# Refining a nanobody against a YCII-related protein

The starting design is a nanobody whose three CDR loops rest on a mostly helical face of a YCII-related domain-containing protein from Bacillales. All structures and binding outcomes here are computed, not measured.

Target: MNYIVALMKTVDKAKDNEILEEHIEYLNRQIEKGNILAKGPFTDHSGGFIIFGVKTMEEAQQIAGQDPAALNKTREFTFKEWKCSIEIDTKGIMHD

Starting binder: QVQLQESGGGLVQPGGSLRLSCAASGFTFDDYAMSWVRQAPGEGREWVSAISSSGSYAYYADSVKGRFTIARDNVKNTLYLLMDSLKSDDTAVYYCARPFLLSTPSDSYDIWGQGTQVTVSS

Modelled complex:
Amino acid sequence: MNYIVALMKTVDKAKDNEILEEHIEYLNRQIEKGNILAKGPFTDHSGGFIIFGVKTMEEAQQIAGQDPAALNKTREFTFKEWKCSIEIDTKGIMHD
Amino acid sequence: QVQLQESGGGLVQPGGSLRLSCAASGFTFDDYAMSWVRQAPGEGREWVSAISSSGSYAYYADSVKGRFTIARDNVKNTLYLLMDSLKSDDTAVYYCARPFLLSTPSDSYDIWGQGTQVTVSS
């Protein structure tokens, strides 16, 4: 199953902290809509990872472009199309 | 057919105010966040402000925070920048731009207006 994914690299930690709650709220809202399947920070605090639910690179780039982290230039996004060995099946339920 | 057109620039004295407008056409305006970006003579482009697609969140560069207000009217498909307490450092061409992340590096805009000149003269 092909998915669009993004690697986020935090490039302005001070500004990123200021908008972190809005960034998380935005991503959680996209999960509720099914536009994002999964997201989370890396344990080394370098950034995070997103698995998109939308089918095209253009849709994923639009969704990421509305993220407070993109708007404030606090993170750089790298997009890839990923051949996943399984079909990812989520309930669309947001977790803590 | 996708277009952004700025207006409202002009000459103003220090401490003065201006309101910039940006008319959007050819796309679903309320699906997109919008940004203001400025370019002073001989300098690179500087991000000024951004507003979320719904208008619920607004963000500002430190250099303009507290003096500028970004707003949008999603019925009229119009972006605004209300500029107060203008300084000579604010002299620039002001562009509205539509955020859209391209590949790395990720800070690109896919649509730009023609720009409107703001001149703050002492």

Numbering is sequential along each chain, not an antibody scheme. CDR1 meets target Q62 and Q66, while CDR2's Y57 and Y59 hydrogen-bond to target E25 and E22. In CDR3, L101 sits in a hydrophobic patch formed by target A64, G65, A70, F77 and F79.

## D31L and F100L

Does this candidate bind more tightly than the starting design?

Prediction: No, far more weakly. CDR3's F100 lies against target E58, Q61 and Q62, whereas the smaller leucine finds no stable contact. In CDR1, L31 keeps the backbone hydrogen bond to target Q62. Binder A33 and P99 also lose target L71, but neither mutation can be blamed alone.

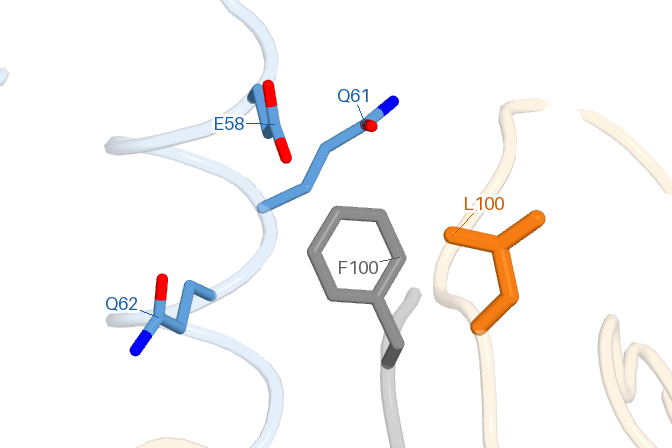
F100L beside target E58, Q61 and Q62, with the old side chain gray, the new orange and target residues blue. In every panel, a dashed line is a polar contact in that particular model; the text follows the consensus of the predictions, so the two can differ.

## A33S and L101T

How do these mutations rate for binding?

Prediction: Very harmful, most likely. S33 adds a hydrogen bond to target Q66, but T101 loses target G65, A70 and F77 and the backbone bond to Q61. Threonine is probably too short and polar for this patch.

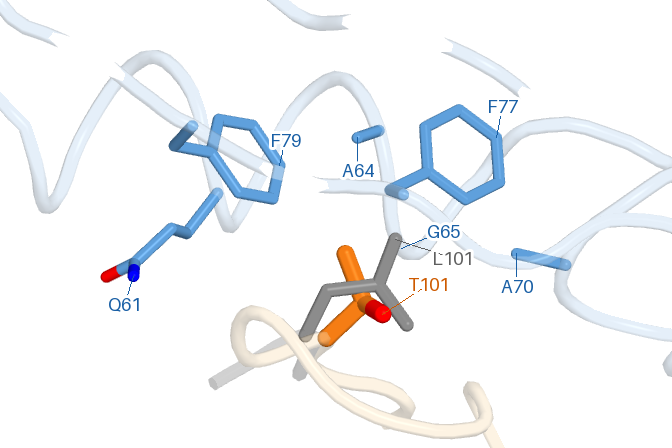
L101T among target Q61, A64, G65, A70, F77 and F79.

## S53G, P99I and L102G

Do these help, hurt or do nothing?

Prediction: They help, making this candidate the current lead. CDR2's G53 gains a backbone hydrogen bond to target Q66, perhaps because glycine allows a closer approach. I99 keeps proline's contact with target L71 and extends to G65. Position 102 remains marginal.

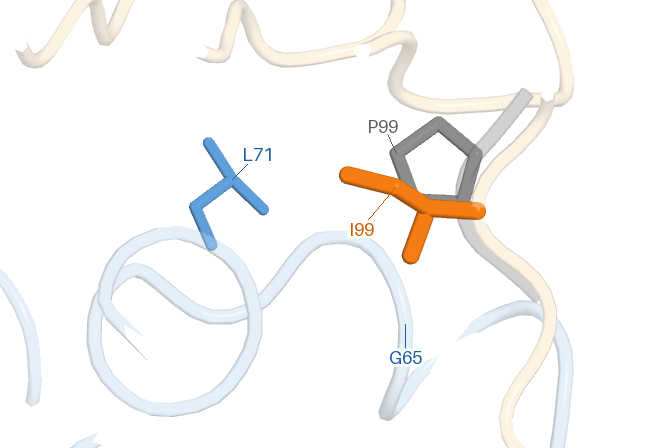
P99I beside target G65 and L71.

## Y32F, I99L, L101Y and G102F

Does this candidate hold the target any differently?

Prediction: Yes, it loses much of its hold. No reliable pose emerges, so contacts cannot explain why. Tyrosine's hydroxyl may suit the hydrophobic patch poorly, but other mutations accompany it.

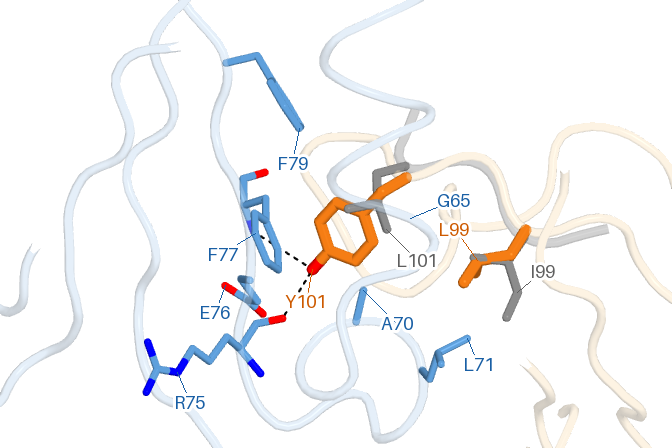
L101Y and I99L near target G65, A70, L71, F77 and F79.

## S56I and S108I

Should this candidate keep, gain or lose binding?

Prediction: Likely to keep it; the lead stays. CDR3's I108 rests against target K73, which serine only grazes, while CDR2's I56 just reaches target R29. Binder D31 loses its packing against target Q62.

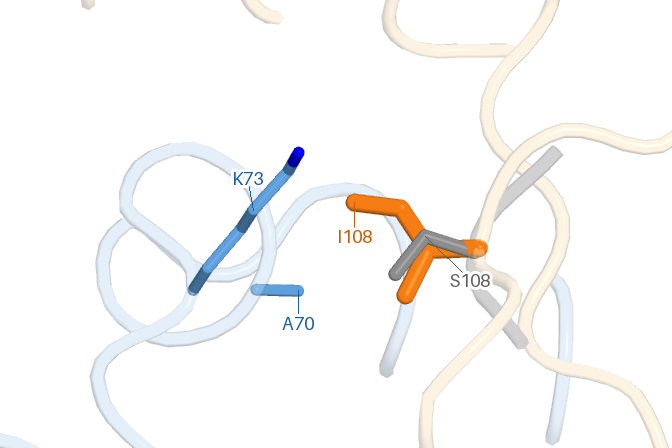
S108I beside target A70 and K73.

## A33L and G53T

Is binding tighter than in the current lead?

Prediction: No, it is far weaker, with no dependable pose. In the lead, A33 fits against target Q66 and L71, and G53 bonds to target Q66. Larger side chains probably lack room there.

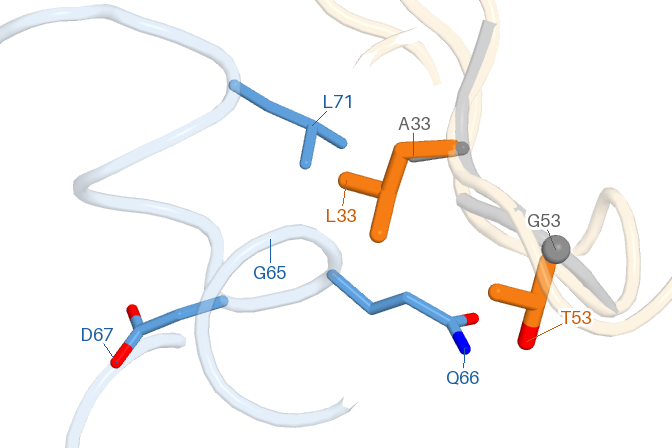
A33L and G53T laid onto the earlier pose, near target Q66 and L71.

## D31I, Y32F, S54D and T104S

How does this set rate?

Prediction: Beneficial, most likely, and it becomes the current lead. I31 and F32 still lie against target Q62, although position 31 loses its backbone bond there, and binder F100 rejoins them. Nonpolar groups may suit that glutamine's methylenes. Positions 54 and 104 make little or no contact.

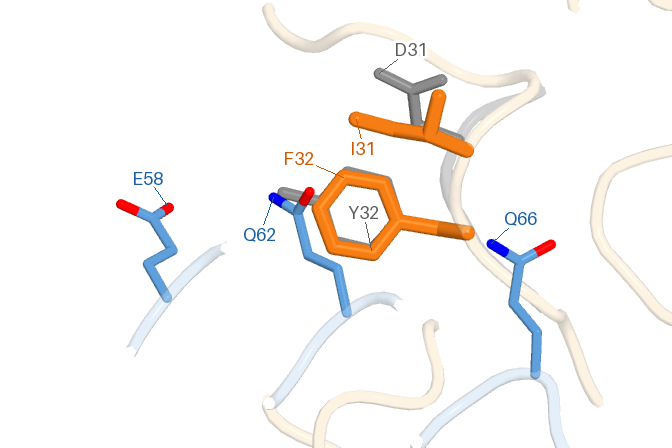
D31I and Y32F near target E58, Q62 and Q66.

## I31L, I51L, S52R and S56D

Helpful, hurtful or neutral?

Prediction: Hurtful. The long R52 reaches target Y26 and Q66, but binder Y57 loses target Y26 and P68, suggesting that arginine displaces it. L31 also leaves target Q62, D56 loses a faint contact with target R29, and L51 stays peripheral.

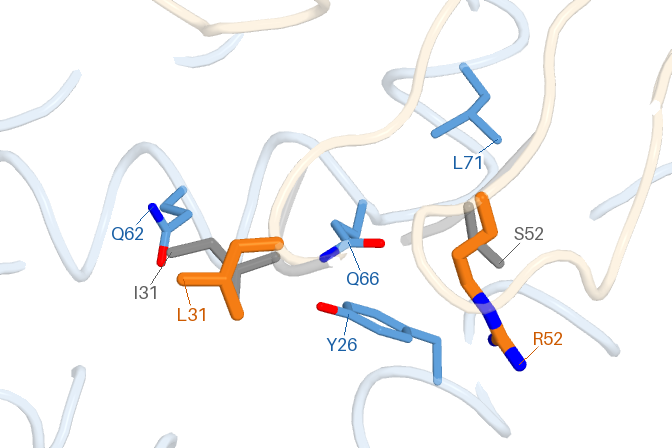
S52R and I31L near target Y26, Q62, Q66 and L71.

## I31D, F32Y and P105G

Do these change the binder's hold?

Prediction: Not really, so the lead stays. D31 gives up packing against target Q62 while Y32 adds a hydrogen bond to it. G105 loosens from target E76 while binder S103 gains a backbone bond with target F79. These trades may cancel.

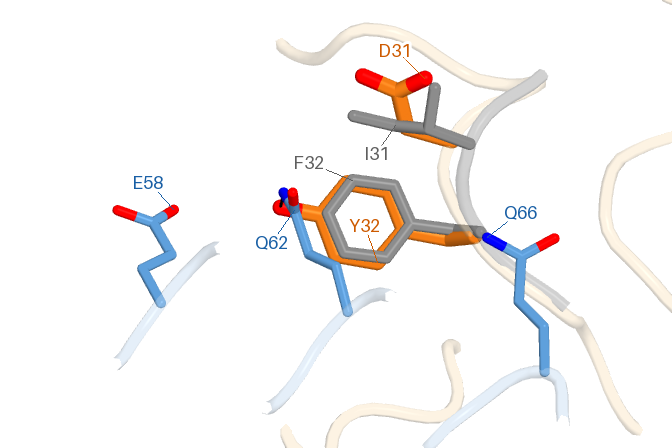
I31D and F32Y near target E58, Q62 and Q66.

## I31D, S56A, F100L and P105R

Is binding kept, gained or lost?

Prediction: Probably kept, with no change of lead. L100 loses target E58 but retains Q61 and Q62. D31 leaves target Q62, R105 leaves target E76, and A56 remains marginal. A new salt bridge from framework D62 to target K15 may compensate.

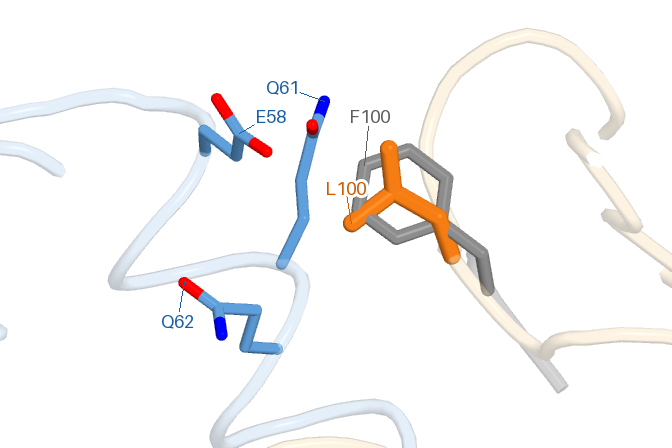
F100L beside target E58, Q61 and Q62.

## D30T, F32S and A50Y

Does this candidate bind more tightly?

Prediction: No, far more weakly, and it cannot be placed reliably. The lead's small A50 sits against target L71, where tyrosine may not fit. F32S also removes a ring from beside target Q62, so the cause is uncertain.

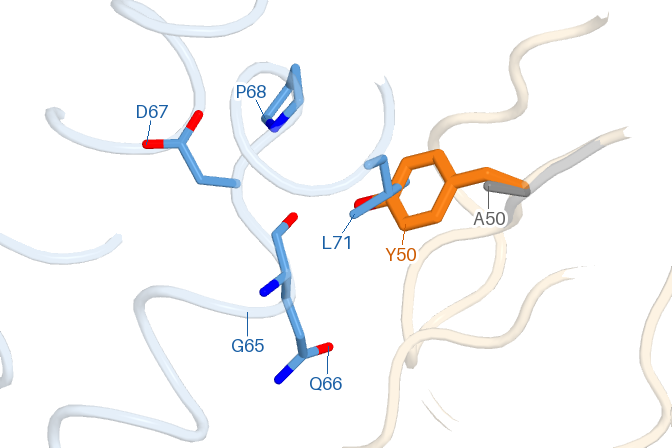
A50Y laid onto the earlier pose, near target P68 and L71.

## S56T, Y57H, L101F and Y109D

How should these mutations be rated?

Prediction: Harmful, most likely. F101 keeps the hydrophobic patch, and D109 trades packing for a salt bridge with target K73. However, the shorter H57 loses target Y26, P68 and the hydrogen bond to E25, and only brushes E22. That loss plausibly outweighs the gains.

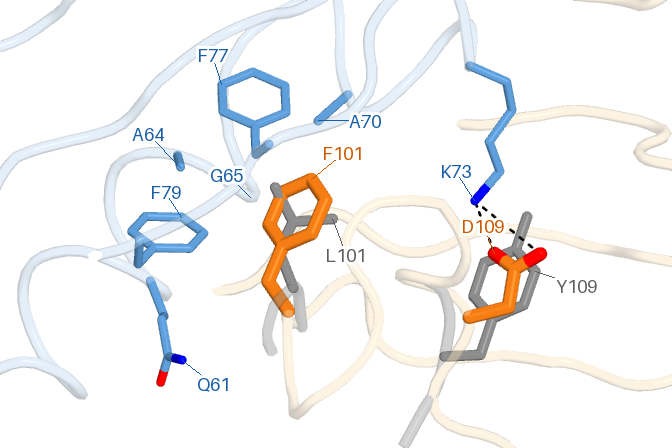
L101F and Y109D near target Q61, A70, K73, F77 and F79.

## I31H and G102L

Does this pair help or hurt?

Prediction: Neither; the lead stays. H31 loses target Q62 but keeps the backbone bond to Q66, which needs no particular side chain. Position 102 only skims target Q61 either way.

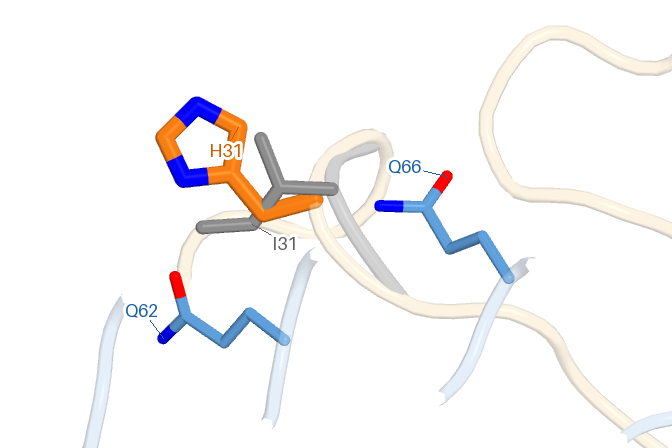
I31H beside target Q62 and Q66.

## I31D and F100L

Is the grip any different with these swapped in?

Prediction: Not really, and the lead stands. D31 again leaves target Q62, while L100 retains target Q61 and Q62 and the framework salt bridge returns. In this background, the ring at position 100 appears dispensable.

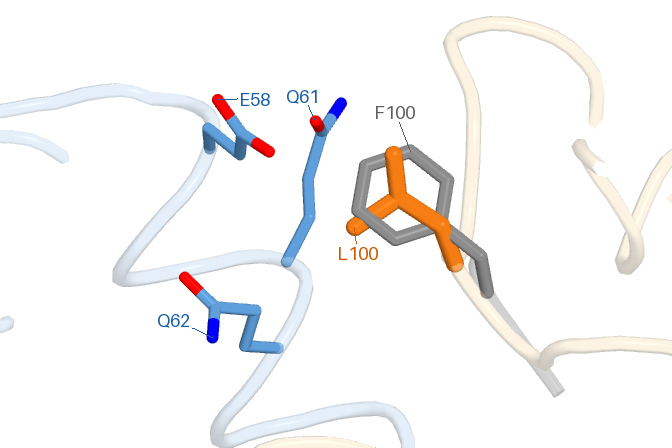
F100L near target E58, Q61 and Q62.

## A33G and I99V

Would this candidate keep, gain or lose binding?

Prediction: Likely to keep it, leaving the lead unchanged. G33 loosens from target Q66 and L71, while V99 keeps target G65 but loses L71. Trimming here seems tolerable, perhaps helped by a new hydrogen bond from binder S56 to target R29.

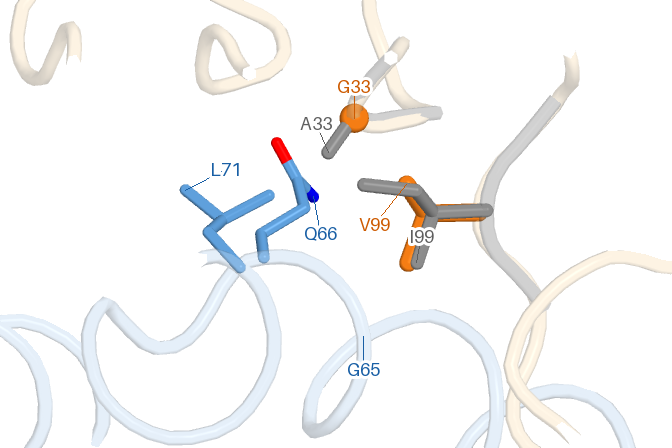
I99V and A33G near target G65, Q66 and L71.

## S103K and S108I

Does this candidate bind more tightly than the current lead?

Prediction: Yes, and it takes the lead. I108 lies against target K73, whose long aliphatic stem suits a nonpolar neighbor, and binder S106 gains a backbone bond to that lysine. K103, like serine, has no stable contact. Since S108I alongside S56I is predicted to be neutral, its packing does not fully explain the gain.

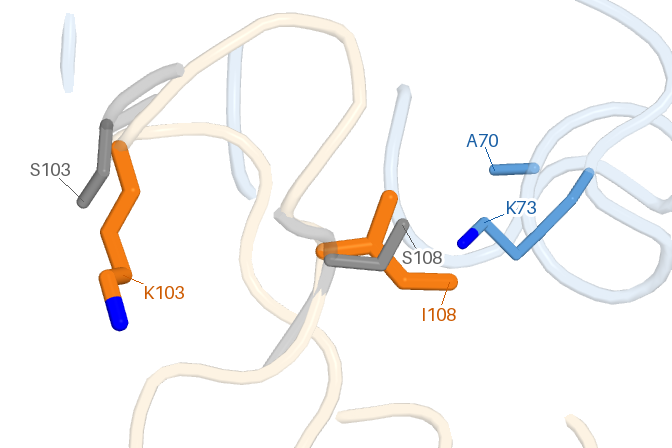
S108I and S103K with target A70 and K73.

## The resulting design

The best design carries D31I, Y32F, S53G, S54D, P99I, L102G, S103K, T104S and S108I, and is predicted to bind far better than the start.

Final binder: QVQLQESGGGLVQPGGSLRLSCAASGFTFDIFAMSWVRQAPGEGREWVSAISGDGSYAYYADSVKGRFTIARDNVKNTLYLLMDSLKSDDTAVYYCARIFLGKSPSDIYDIWGQGTQVTVSS

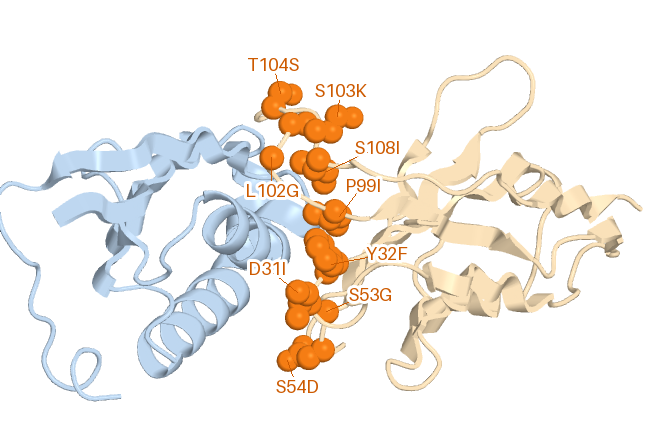
The final complex, with the target pale blue, the binder pale orange and side chains that differ from the start as orange spheres.

## What this target wants

Because mutations come in groups, preferences at single positions are inferences. The predictions favor tyrosines at binder 57 and 59, which cover target P68 and its surroundings and hydrogen-bond to target E25 and E22. They also favor a hydrophobic residue such as leucine at binder 101, against target F77 and F79, and small residues at binder 33, 50 and 53, facing target Q66 and L71.

Around this core, the favored design places nonpolar side chains at binder 31, 32 and 100 against target Q62, at 99 against target G65 and L71, and at 108 against target K73. Binder D54 and S56 supply polar partners for target R29. Binder 31, 56 and 105 accept several side chains, although both candidates with L31 fare worse.

The predictions argue against bulk at binder 33, 50, 52 or 53, hydroxyl-bearing replacements at 101, and shortening Y57.